The target is a winged helix-turn-helix domain-containing protein from Acinetobacter.

Target sequence: MNKENIHIFDRMMQALMIVRSNKMVITSDLVGAFGMSRRTAQRYMLQLEQLGYVRSLPSEFGYEKRYFLSEKSKQLFGGAA

Starting antibody Fv, with heavy (H:) and light (L:) chains each numbered sequentially, and target residues left unprefixed from here on: VH: EVQLVESGGGLIQPGGSLRLSCVVSGFTPRFYQESWIRQAPGKGLEWVSVIVFFGSAYYADSVKGRFTISRDSSQNTLYLQMNSLRAEDTAVYYCARNDGDFNAWGQGTLVTVSS VL: DIQMTQSPSPLSASVGDRVTITCQASQDIDDDLNWYQQKPGKAPKLLIHDTSTLQAGVPSRFSGSGSGTDFTFTISSLQPEDIATYYCQQRNIDDRTFGGGTKVEIK

The two are predicted to dock like this:
Amino acid sequence: MNKENIHIFDRMMQALMIVRSNKMVITSDLVGAFGMSRRTAQRYMLQLEQLGYVRSLPSEFGYEKRYFLSEKSKQLFGGAA
Amino acid sequence: EVQLVESGGGLIQPGGSLRLSCVVSGFTPRFYQESWIRQAPGKGLEWVSVIVFFGSAYYADSVKGRFTISRDSSQNTLYLQMNSLRAEDTAVYYCARNDGDFNAWGQGTLVTVSS
Amino acid sequence: DIQMTQSPSPLSASVGDRVTITCQASQDIDDDLNWYQQKPGKAPKLLIHDTSTLQAGVPSRFSGSGSGTDFTFTISSLQPEDIATYYCQQRNIDDRTFGGGTKVEIK
Repeated sequence: MNKENIHIFDRMMQALMIVRSNKMVITSDLVGAFGMSRRTAQRYMLQLEQLGYVRSLPSEFGYEKRYFLSEKSKQLFGGAA
Repeated sequence: EVQLVESGGGLIQPGGSLRLSCVVSGFTPRFYQESWIRQAPGKGLEWVSVIVFFGSAYYADSVKGRFTISRDSSQNTLYLQMNSLRAEDTAVYYCARNDGDFNAWGQGTLVTVSS
Repeated sequence: DIQMTQSPSPLSASVGDRVTITCQASQDIDDDLNWYQQKPGKAPKLLIHDTSTLQAGVPSRFSGSGSGTDFTFTISSLQPEDIATYYCQQRNIDDRTFGGGTKVEIK
């Protein structure tokens, strides 16, 4: 098994937990939590969005794209408040 | 503005143990990771350990099994427990905090491992 | 641990010269690379993060480029205050290894 793939999966799961715990997450939050580059953090969030676990709002001038739990994730976590 | 202050360095014999502390004050970002980096006299920087925001810890191969990083968030203090110390562990030890935009370092504390 | 090979070390140049320092990673690290400056007796200072993004207050003569395994740090016109040792650091994976450093001196 590829050690790098296991670590990527762990970081993506932790990223999803950040979104769950914080309502709204921007790319810089992942950078701060894990020390990855912004490009890597953006890639992880886009992948989570592509898989349907998060949804996003478009970026505005001077602001990062905002990510939220999808309905799929809310059902997975039992619609936690 | 973030300030980091290391302490706990000193002279220790090979095989001994030492605990370094790093007190962090000032601004606390929403998310961050904290690291120990060392520099032997006249040598380059060597990464020692990192603790990420959720508490997972990672170590350089040269210290794995001997050193433990930990954090007391209630005291804003980072620790490095160093066991089974060797002469090659002699270095200035820096703590650092990174939040993606800022990378703040302490002044360093000297650990000397010598008979 | 990911190995970071940094060259040259050391480097001597004249004021006004273009200085180029390279870093090679033992595996693909995408753009997860930082550049630091360290002056004698001081803690290192972050100059560039994410390969090419300058920290606030860093002069524009400093730049970085690359991706994957090969990275370049450039000082477009070396100044006397740029005498320091420069380090790359990767952070793509859970380790955070540094290159060996490049001591830059003025001829």

Every structure and outcome we discuss is computed rather than measured.

Our first trial is H:Val52Leu, and the predicted binding verdict is favorable. In CDR-H2, valine only grazes Ala33 and Phe34 at the end of a target helix. Leucine reaches farther and settles against Phe34, which probably outweighs the contacts that H:Arg30 and H:Gln33 give up nearby. This design becomes the template, the best so far, on which we make the next swap.

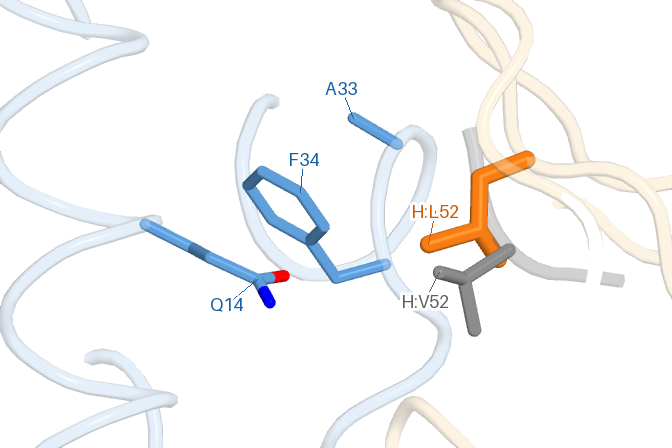
H:Val52Leu beside Gln14, Ala33 and Phe34, with the old side chain gray, the new one orange and target residues blue. Each close-up shows one of several predicted models, with close polar atoms joined by dashes; a bond that most other predictions lack is treated as absent in the text.

With L:Asn92Trp, the binder's predicted hold on the target is about unchanged. This CDR-L3 asparagine has only a glancing contact with Arg11, whereas tryptophan lies against Glu4. A few contacts appear elsewhere too, but a large ring beside a charged residue seems to offer little net gain. We keep asparagine.

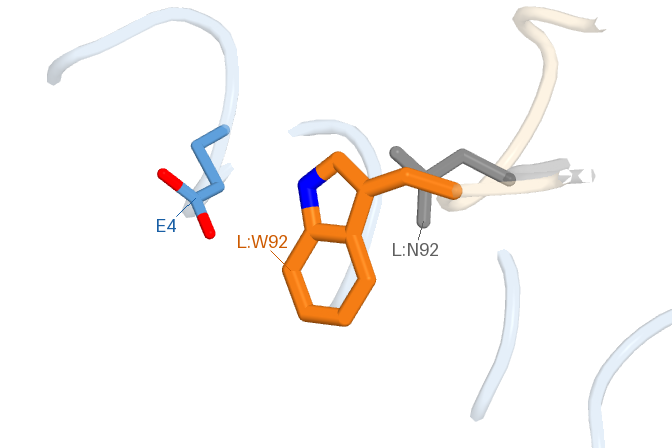
L:Asn92Trp near Glu4, with the old binder overlaid on the new pose.

For the L:Gln27His variant, the interface is predicted to bind much as before. Glutamine in CDR-L1 just brushes Glu4, and histidine finds no lasting partner. L:Asp30 gains a salt bridge to Arg39, but position 27 itself looks peripheral. The template stands.

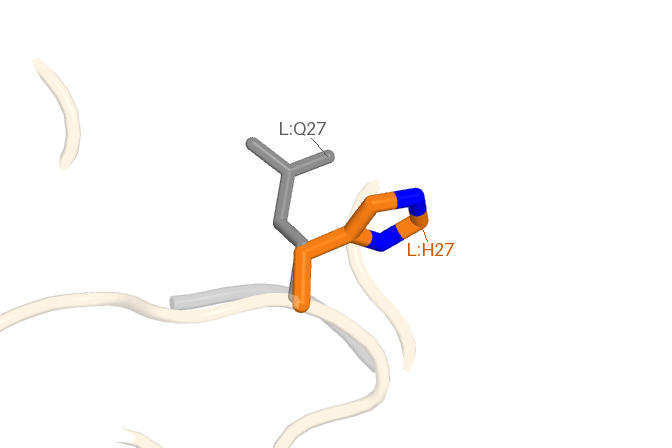
L:Gln27His with the old binder overlaid on the new pose and no target residue close enough to draw.

The binder with both L:Asp50Gly and L:Arg96Thr is predicted to underperform the template by a wide margin. In the template, L:Asp50 in CDR-L2 rests against Ser37 and hydrogen-bonds to the Arg38 backbone, while L:Arg96 in CDR-L3 bonds to the Phe34 backbone. The variant cannot be placed reliably on the target, so we have no new contacts to read. Shortening these side chains plausibly removes anchors at either end of a target loop, though we cannot divide the blame. Neither swap is kept.

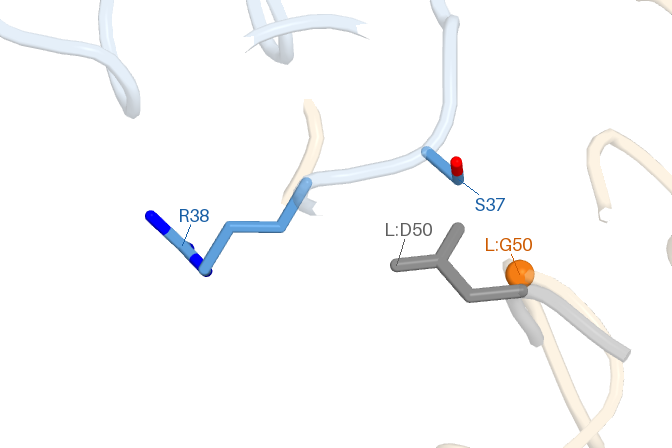
L:Asp50Gly beside Ser37 and Arg38.

Next we alter the binder by H:Phe54Leu, and its modelled grip tightens. Phenylalanine in CDR-H2 leans on Ile18. Leucine keeps that contact and also meets Gln14, one helical turn away, suggesting that a flexible, branched side chain fits this surface better than a flat ring. H:Tyr58 also picks up a hydrogen bond to Asp10, and L:Asp30 a salt bridge to Arg39. We carry the leucine forward.

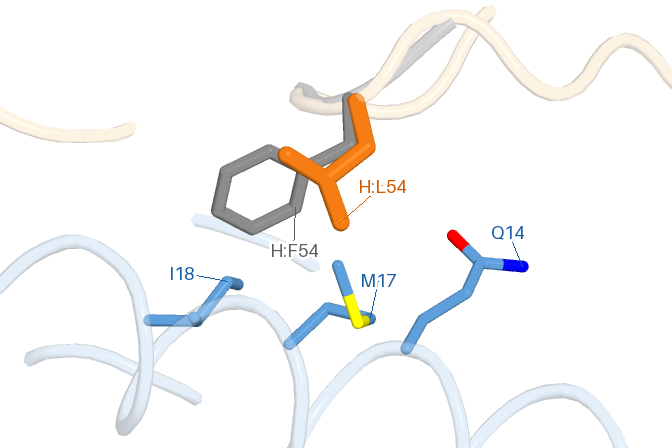
H:Phe54Leu beside Gln14, Met17 and Ile18, with the old binder overlaid on the new pose.

Looking at H:Phe31Asn, the computed binding verdict is strongly unfavorable. This CDR-H1 ring spans Ile18 and Asn22 on one side and Asp29, Gly32 and Ala33 on the other. Asparagine keeps the second group but cannot reach the first. The likely cost is losing a broad nonpolar bridge between two helices, and phenylalanine stays.

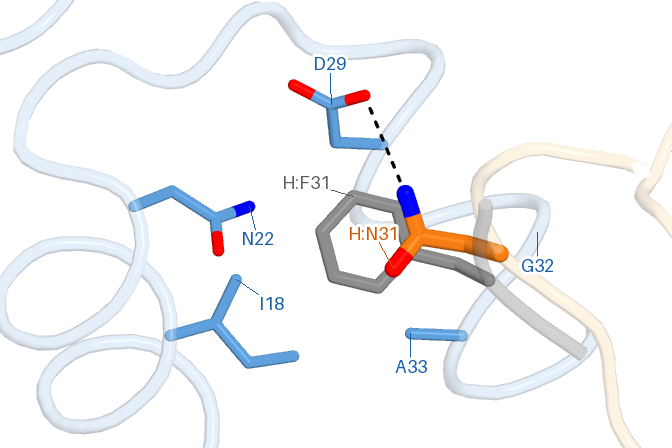
H:Phe31Asn among Ile18, Asn22, Asp29, Gly32 and Ala33.

With L:Asp32His, the predicted hold tightens. Aspartate in CDR-L1 hydrogen-bonds to Thr40 and to both the side chain and backbone of Ser37. Histidine preserves those bonds and lays its ring against Met36, Ser37 and Thr40. Elsewhere, L:Ile93 shifts from Arg11 to His7, and H:Tyr58 loses a bond to Gln14. The gain may come from the added packing, or from no longer having to strip water from a charged group. Histidine joins the template.

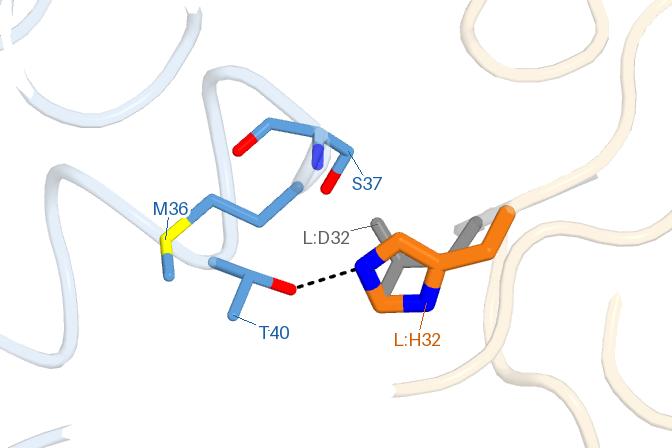
L:Asp32His beside Met36, Ser37 and Thr40.

For the H:Ser56Ile variant, predicted binding is essentially no different. Serine in CDR-H2 hardly reaches Gln14. Isoleucine makes proper contact with it, and H:Leu54 gains contact with Phe34. So a fuller contact pattern need not mean a better design, and we keep serine.

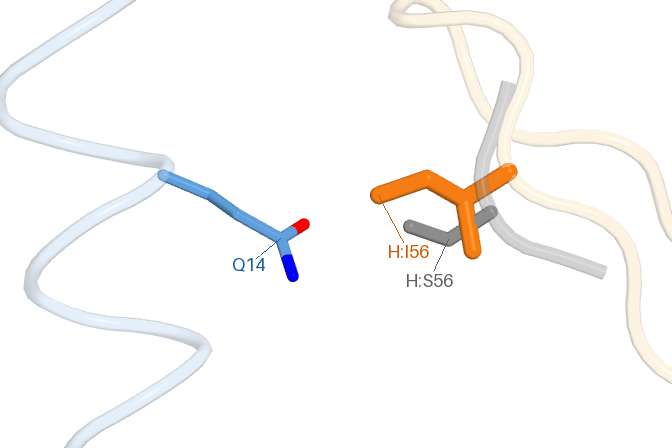
H:Ser56Ile beside Gln14.

The binder with H:Phe53Gln is expected to underperform the template. Both residues sit against Ala33 and form the same backbone-to-backbone hydrogen bond with it, so the contacts do not explain the drop. Perhaps the ring covers this nonpolar spot better or steadies CDR-H2. The swap is dropped.

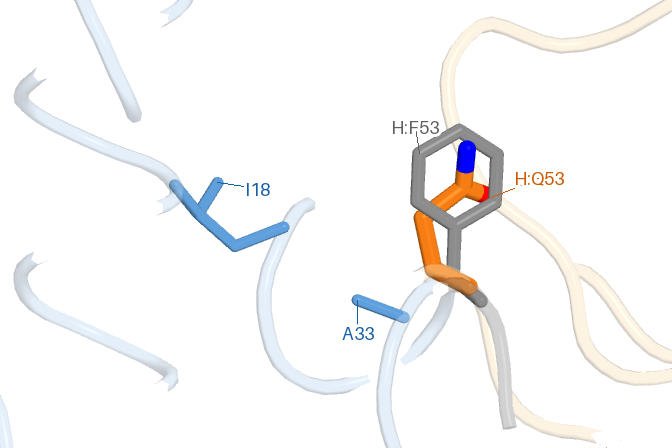
H:Phe53Gln near Ile18 and Ala33.

Now the binder is altered by H:Arg30Phe, and its predicted grip loosens. Arginine in CDR-H1 forms a salt bridge with Asp29 and a hydrogen bond to the Met24 backbone. Phenylalanine can do neither and merely skims Asn22. This site appears to want a long, positively charged donor, so arginine remains.

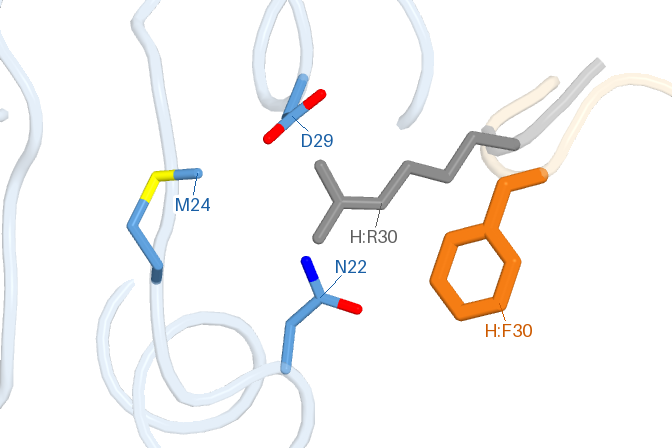
H:Arg30Phe near Asn22, Met24 and Asp29.

Looking at L:Asp31Trp, the predicted verdict is strongly unfavorable. The CDR-L1 aspartate hydrogen-bonds to Ser37, lies along Arg39 and pairs with its charge. Tryptophan still touches both residues, but that salt bridge is gone. Its neighbors suffer too: L:Asp30 loses its salt bridges to Arg39 and Arg43, and L:His32 loses contact with Met36. We can infer that the bulky, neutral ring unsettles an acidic loop matched to a basic helix. We keep aspartate.

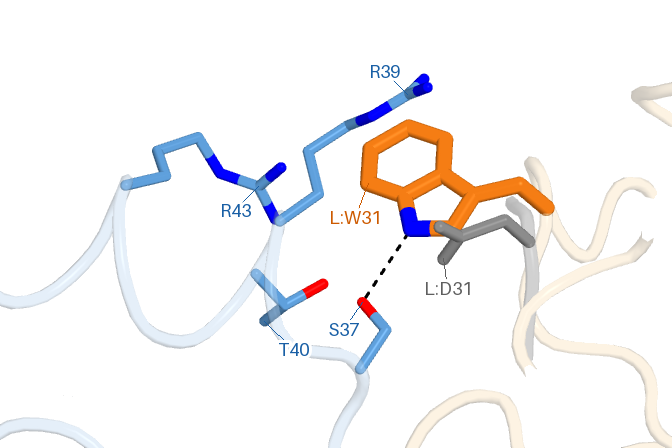
L:Asp31Trp beside Ser37, Arg39, Thr40 and Arg43.

With H:Phe31Ile, the modelled hold loosens sharply. Isoleucine retains Asp29 and Ala33 but loses the ring's contacts with Ile18, Asn22 and Gly32. Next door, H:Tyr32 loses its backbone bond to Gly32, and H:Gln33 comes away from Phe34 and Gly35. A salt bridge gained between H:Asp101 and Arg38 does not make up for this. Being hydrophobic is apparently not enough without the ring's reach and shape, and the template is unchanged.

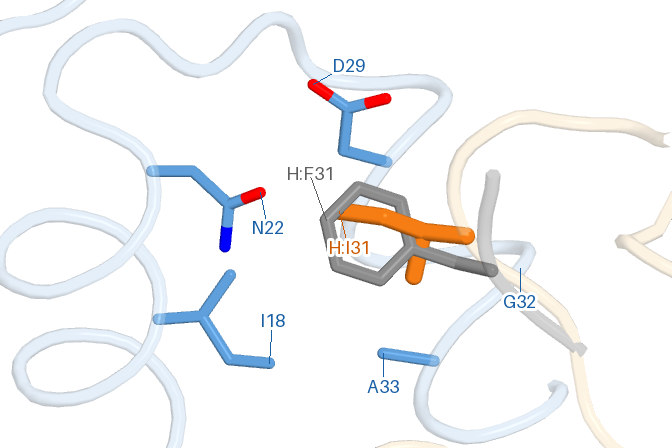
H:Phe31Ile among Ile18, Asn22, Asp29, Gly32 and Ala33.

For the H:Gly100Tyr variant, the interface is predicted to bind about equally well. Glycine in CDR-H3 makes only faint contact with Val31 and Gly32. Tyrosine lies against Ser28 and Val31, and H:Arg30 draws closer to Asp29. There is evidently room for a side chain here, but this one brings no clear benefit and is not adopted.

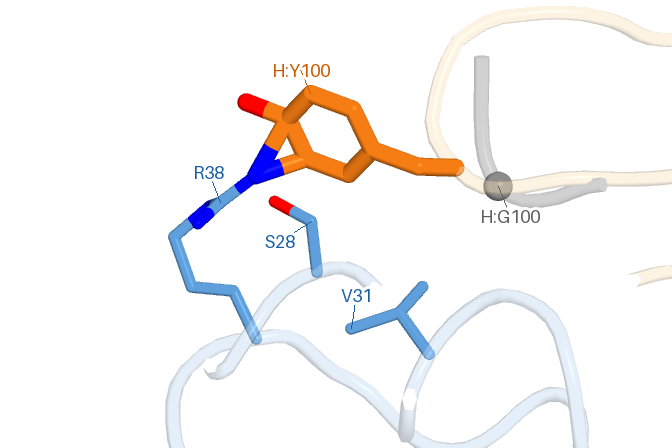
H:Gly100Tyr near Ser28, Val31 and Arg38.

The binder with H:Gly100Ala and L:His32Asn together is predicted to outbind the template. Alanine reaches Ser28 and Val31, as tyrosine did, with only a methyl group, and it may also stiffen the loop. Asparagine gives up histidine's packing but keeps the hydrogen bonds to Ser37 and Thr40. That would fit the idea that L:32 mainly needs an uncharged hydrogen-bonding group. Still, neither swap is tested alone, so the credit belongs to the pair, and both enter the template.

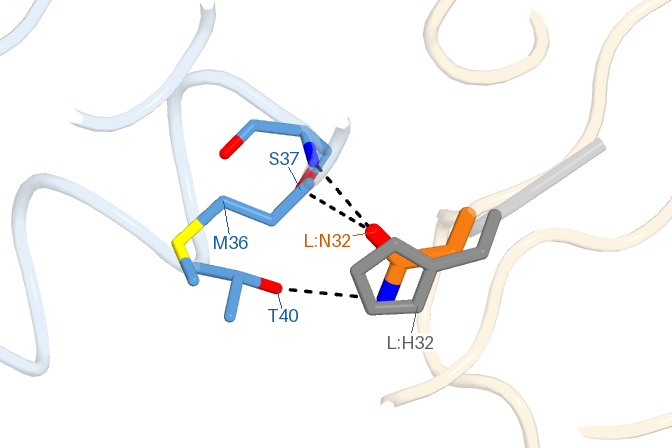
L:His32Asn beside Met36, Ser37 and Thr40.

We alter the binder by H:Phe31Ser, and its computed grip loosens. Serine hydrogen-bonds to the backbones of Asp29 and Ala33 and stays close to Gly32 and Ala33. Those bonds may be why the loss is milder than with asparagine or isoleucine, though the template has changed since. Like both, it fails to reach Ile18 and Asn22. We retain phenylalanine.

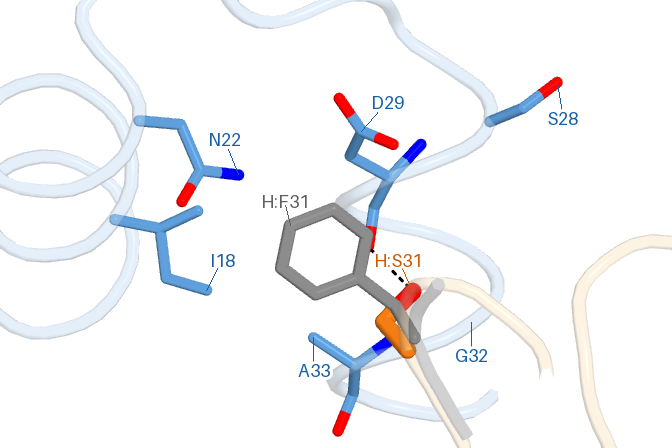
H:Phe31Ser near Ile18, Asn22, Ser28, Asp29, Gly32 and Ala33.

Looking at L:Asp31Thr combined with L:Arg91Tyr, the predicted binding verdict is unfavorable. Threonine loses aspartate's bond to Ser37 and only grazes Arg39. In CDR-L3, arginine sits against Gly35 and bonds to its backbone, whereas tyrosine just skims Gly35, Met36 and Ser37. The bonds from L:Asn32 to Thr40 and from L:Asp50 to Arg38 also disappear, as does the contact of L:Ile93 with Ile8. The polar network around the target loop seems to fray, but we cannot say which swap matters more. Neither is kept.

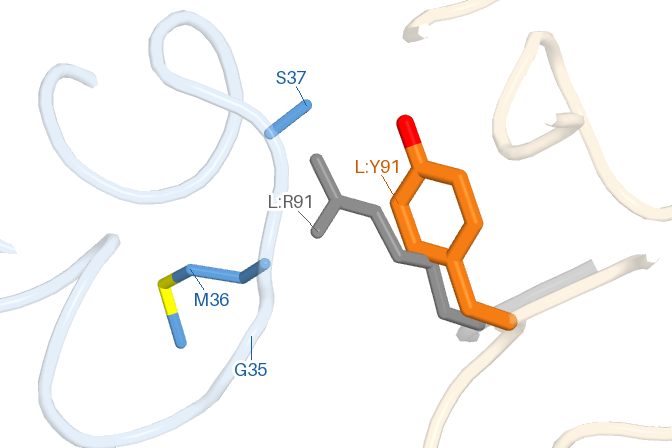
L:Arg91Tyr beside Gly35, Met36 and Ser37.

The best design overall therefore carries H:Val52Leu, H:Phe54Leu, H:Gly100Ala and L:Asp32Asn, the last reached by way of histidine. It is predicted to bind far better than the starting antibody, and its interface is modelled with confidence.

Final sequences: VH: EVQLVESGGGLIQPGGSLRLSCVVSGFTPRFYQESWIRQAPGKGLEWVSVILFLGSAYYADSVKGRFTISRDSSQNTLYLQMNSLRAEDTAVYYCARNDADFNAWGQGTLVTVSS VL: DIQMTQSPSPLSASVGDRVTITCQASQDIDDNLNWYQQKPGKAPKLLIHDTSTLQAGVPSRFSGSGSGTDFTFTISSLQPEDIATYYCQQRNIDDRTFGGGTKVEIK

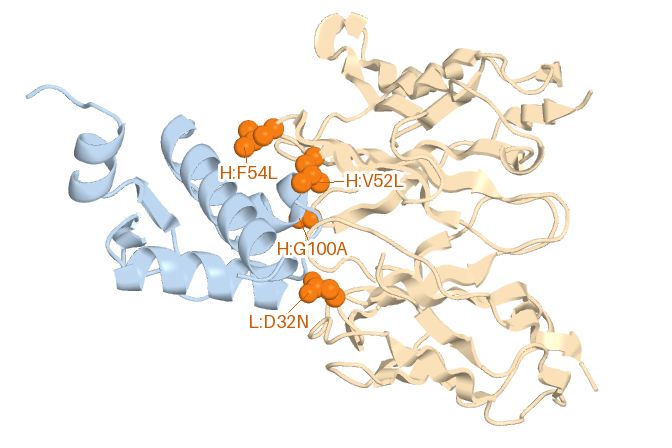
The whole final complex, with the target pale blue, the binder pale orange and side chains that differ from the start shown as orange spheres.

So what does this target want? On the heavy-chain side, the predictions favor nonpolar side chains that fit closely: phenylalanine at H:31 spanning from Ile18 to Ala33, phenylalanine at H:53 over Ala33, and leucines at H:52 and H:54 against Phe34, Gln14 and Ile18. Beside that patch, they favor arginine at H:30 to pair with Asp29.

On the light-chain side, they favor polar partners: aspartates at L:30 and L:31 facing Arg39 and Arg43, and an uncharged hydrogen-bonding residue at L:32 for Ser37 and Thr40. Asparagine there is supported only together with alanine at H:100. L:Asp50, L:Arg91 and L:Arg96 bond to the target backbone between Phe34 and Arg38 and look worth preserving, although each was changed only as part of a pair.

The predictions argue against shrinking the ring at H:31, trading charged anchors for aromatic bulk, or stripping the hydrogen bonds around the Gly35 to Ser37 loop. The bulkier residues tried at L:92, H:56 and H:100 add contact without improving predicted binding, so fit and charge pairing appear to matter more than size.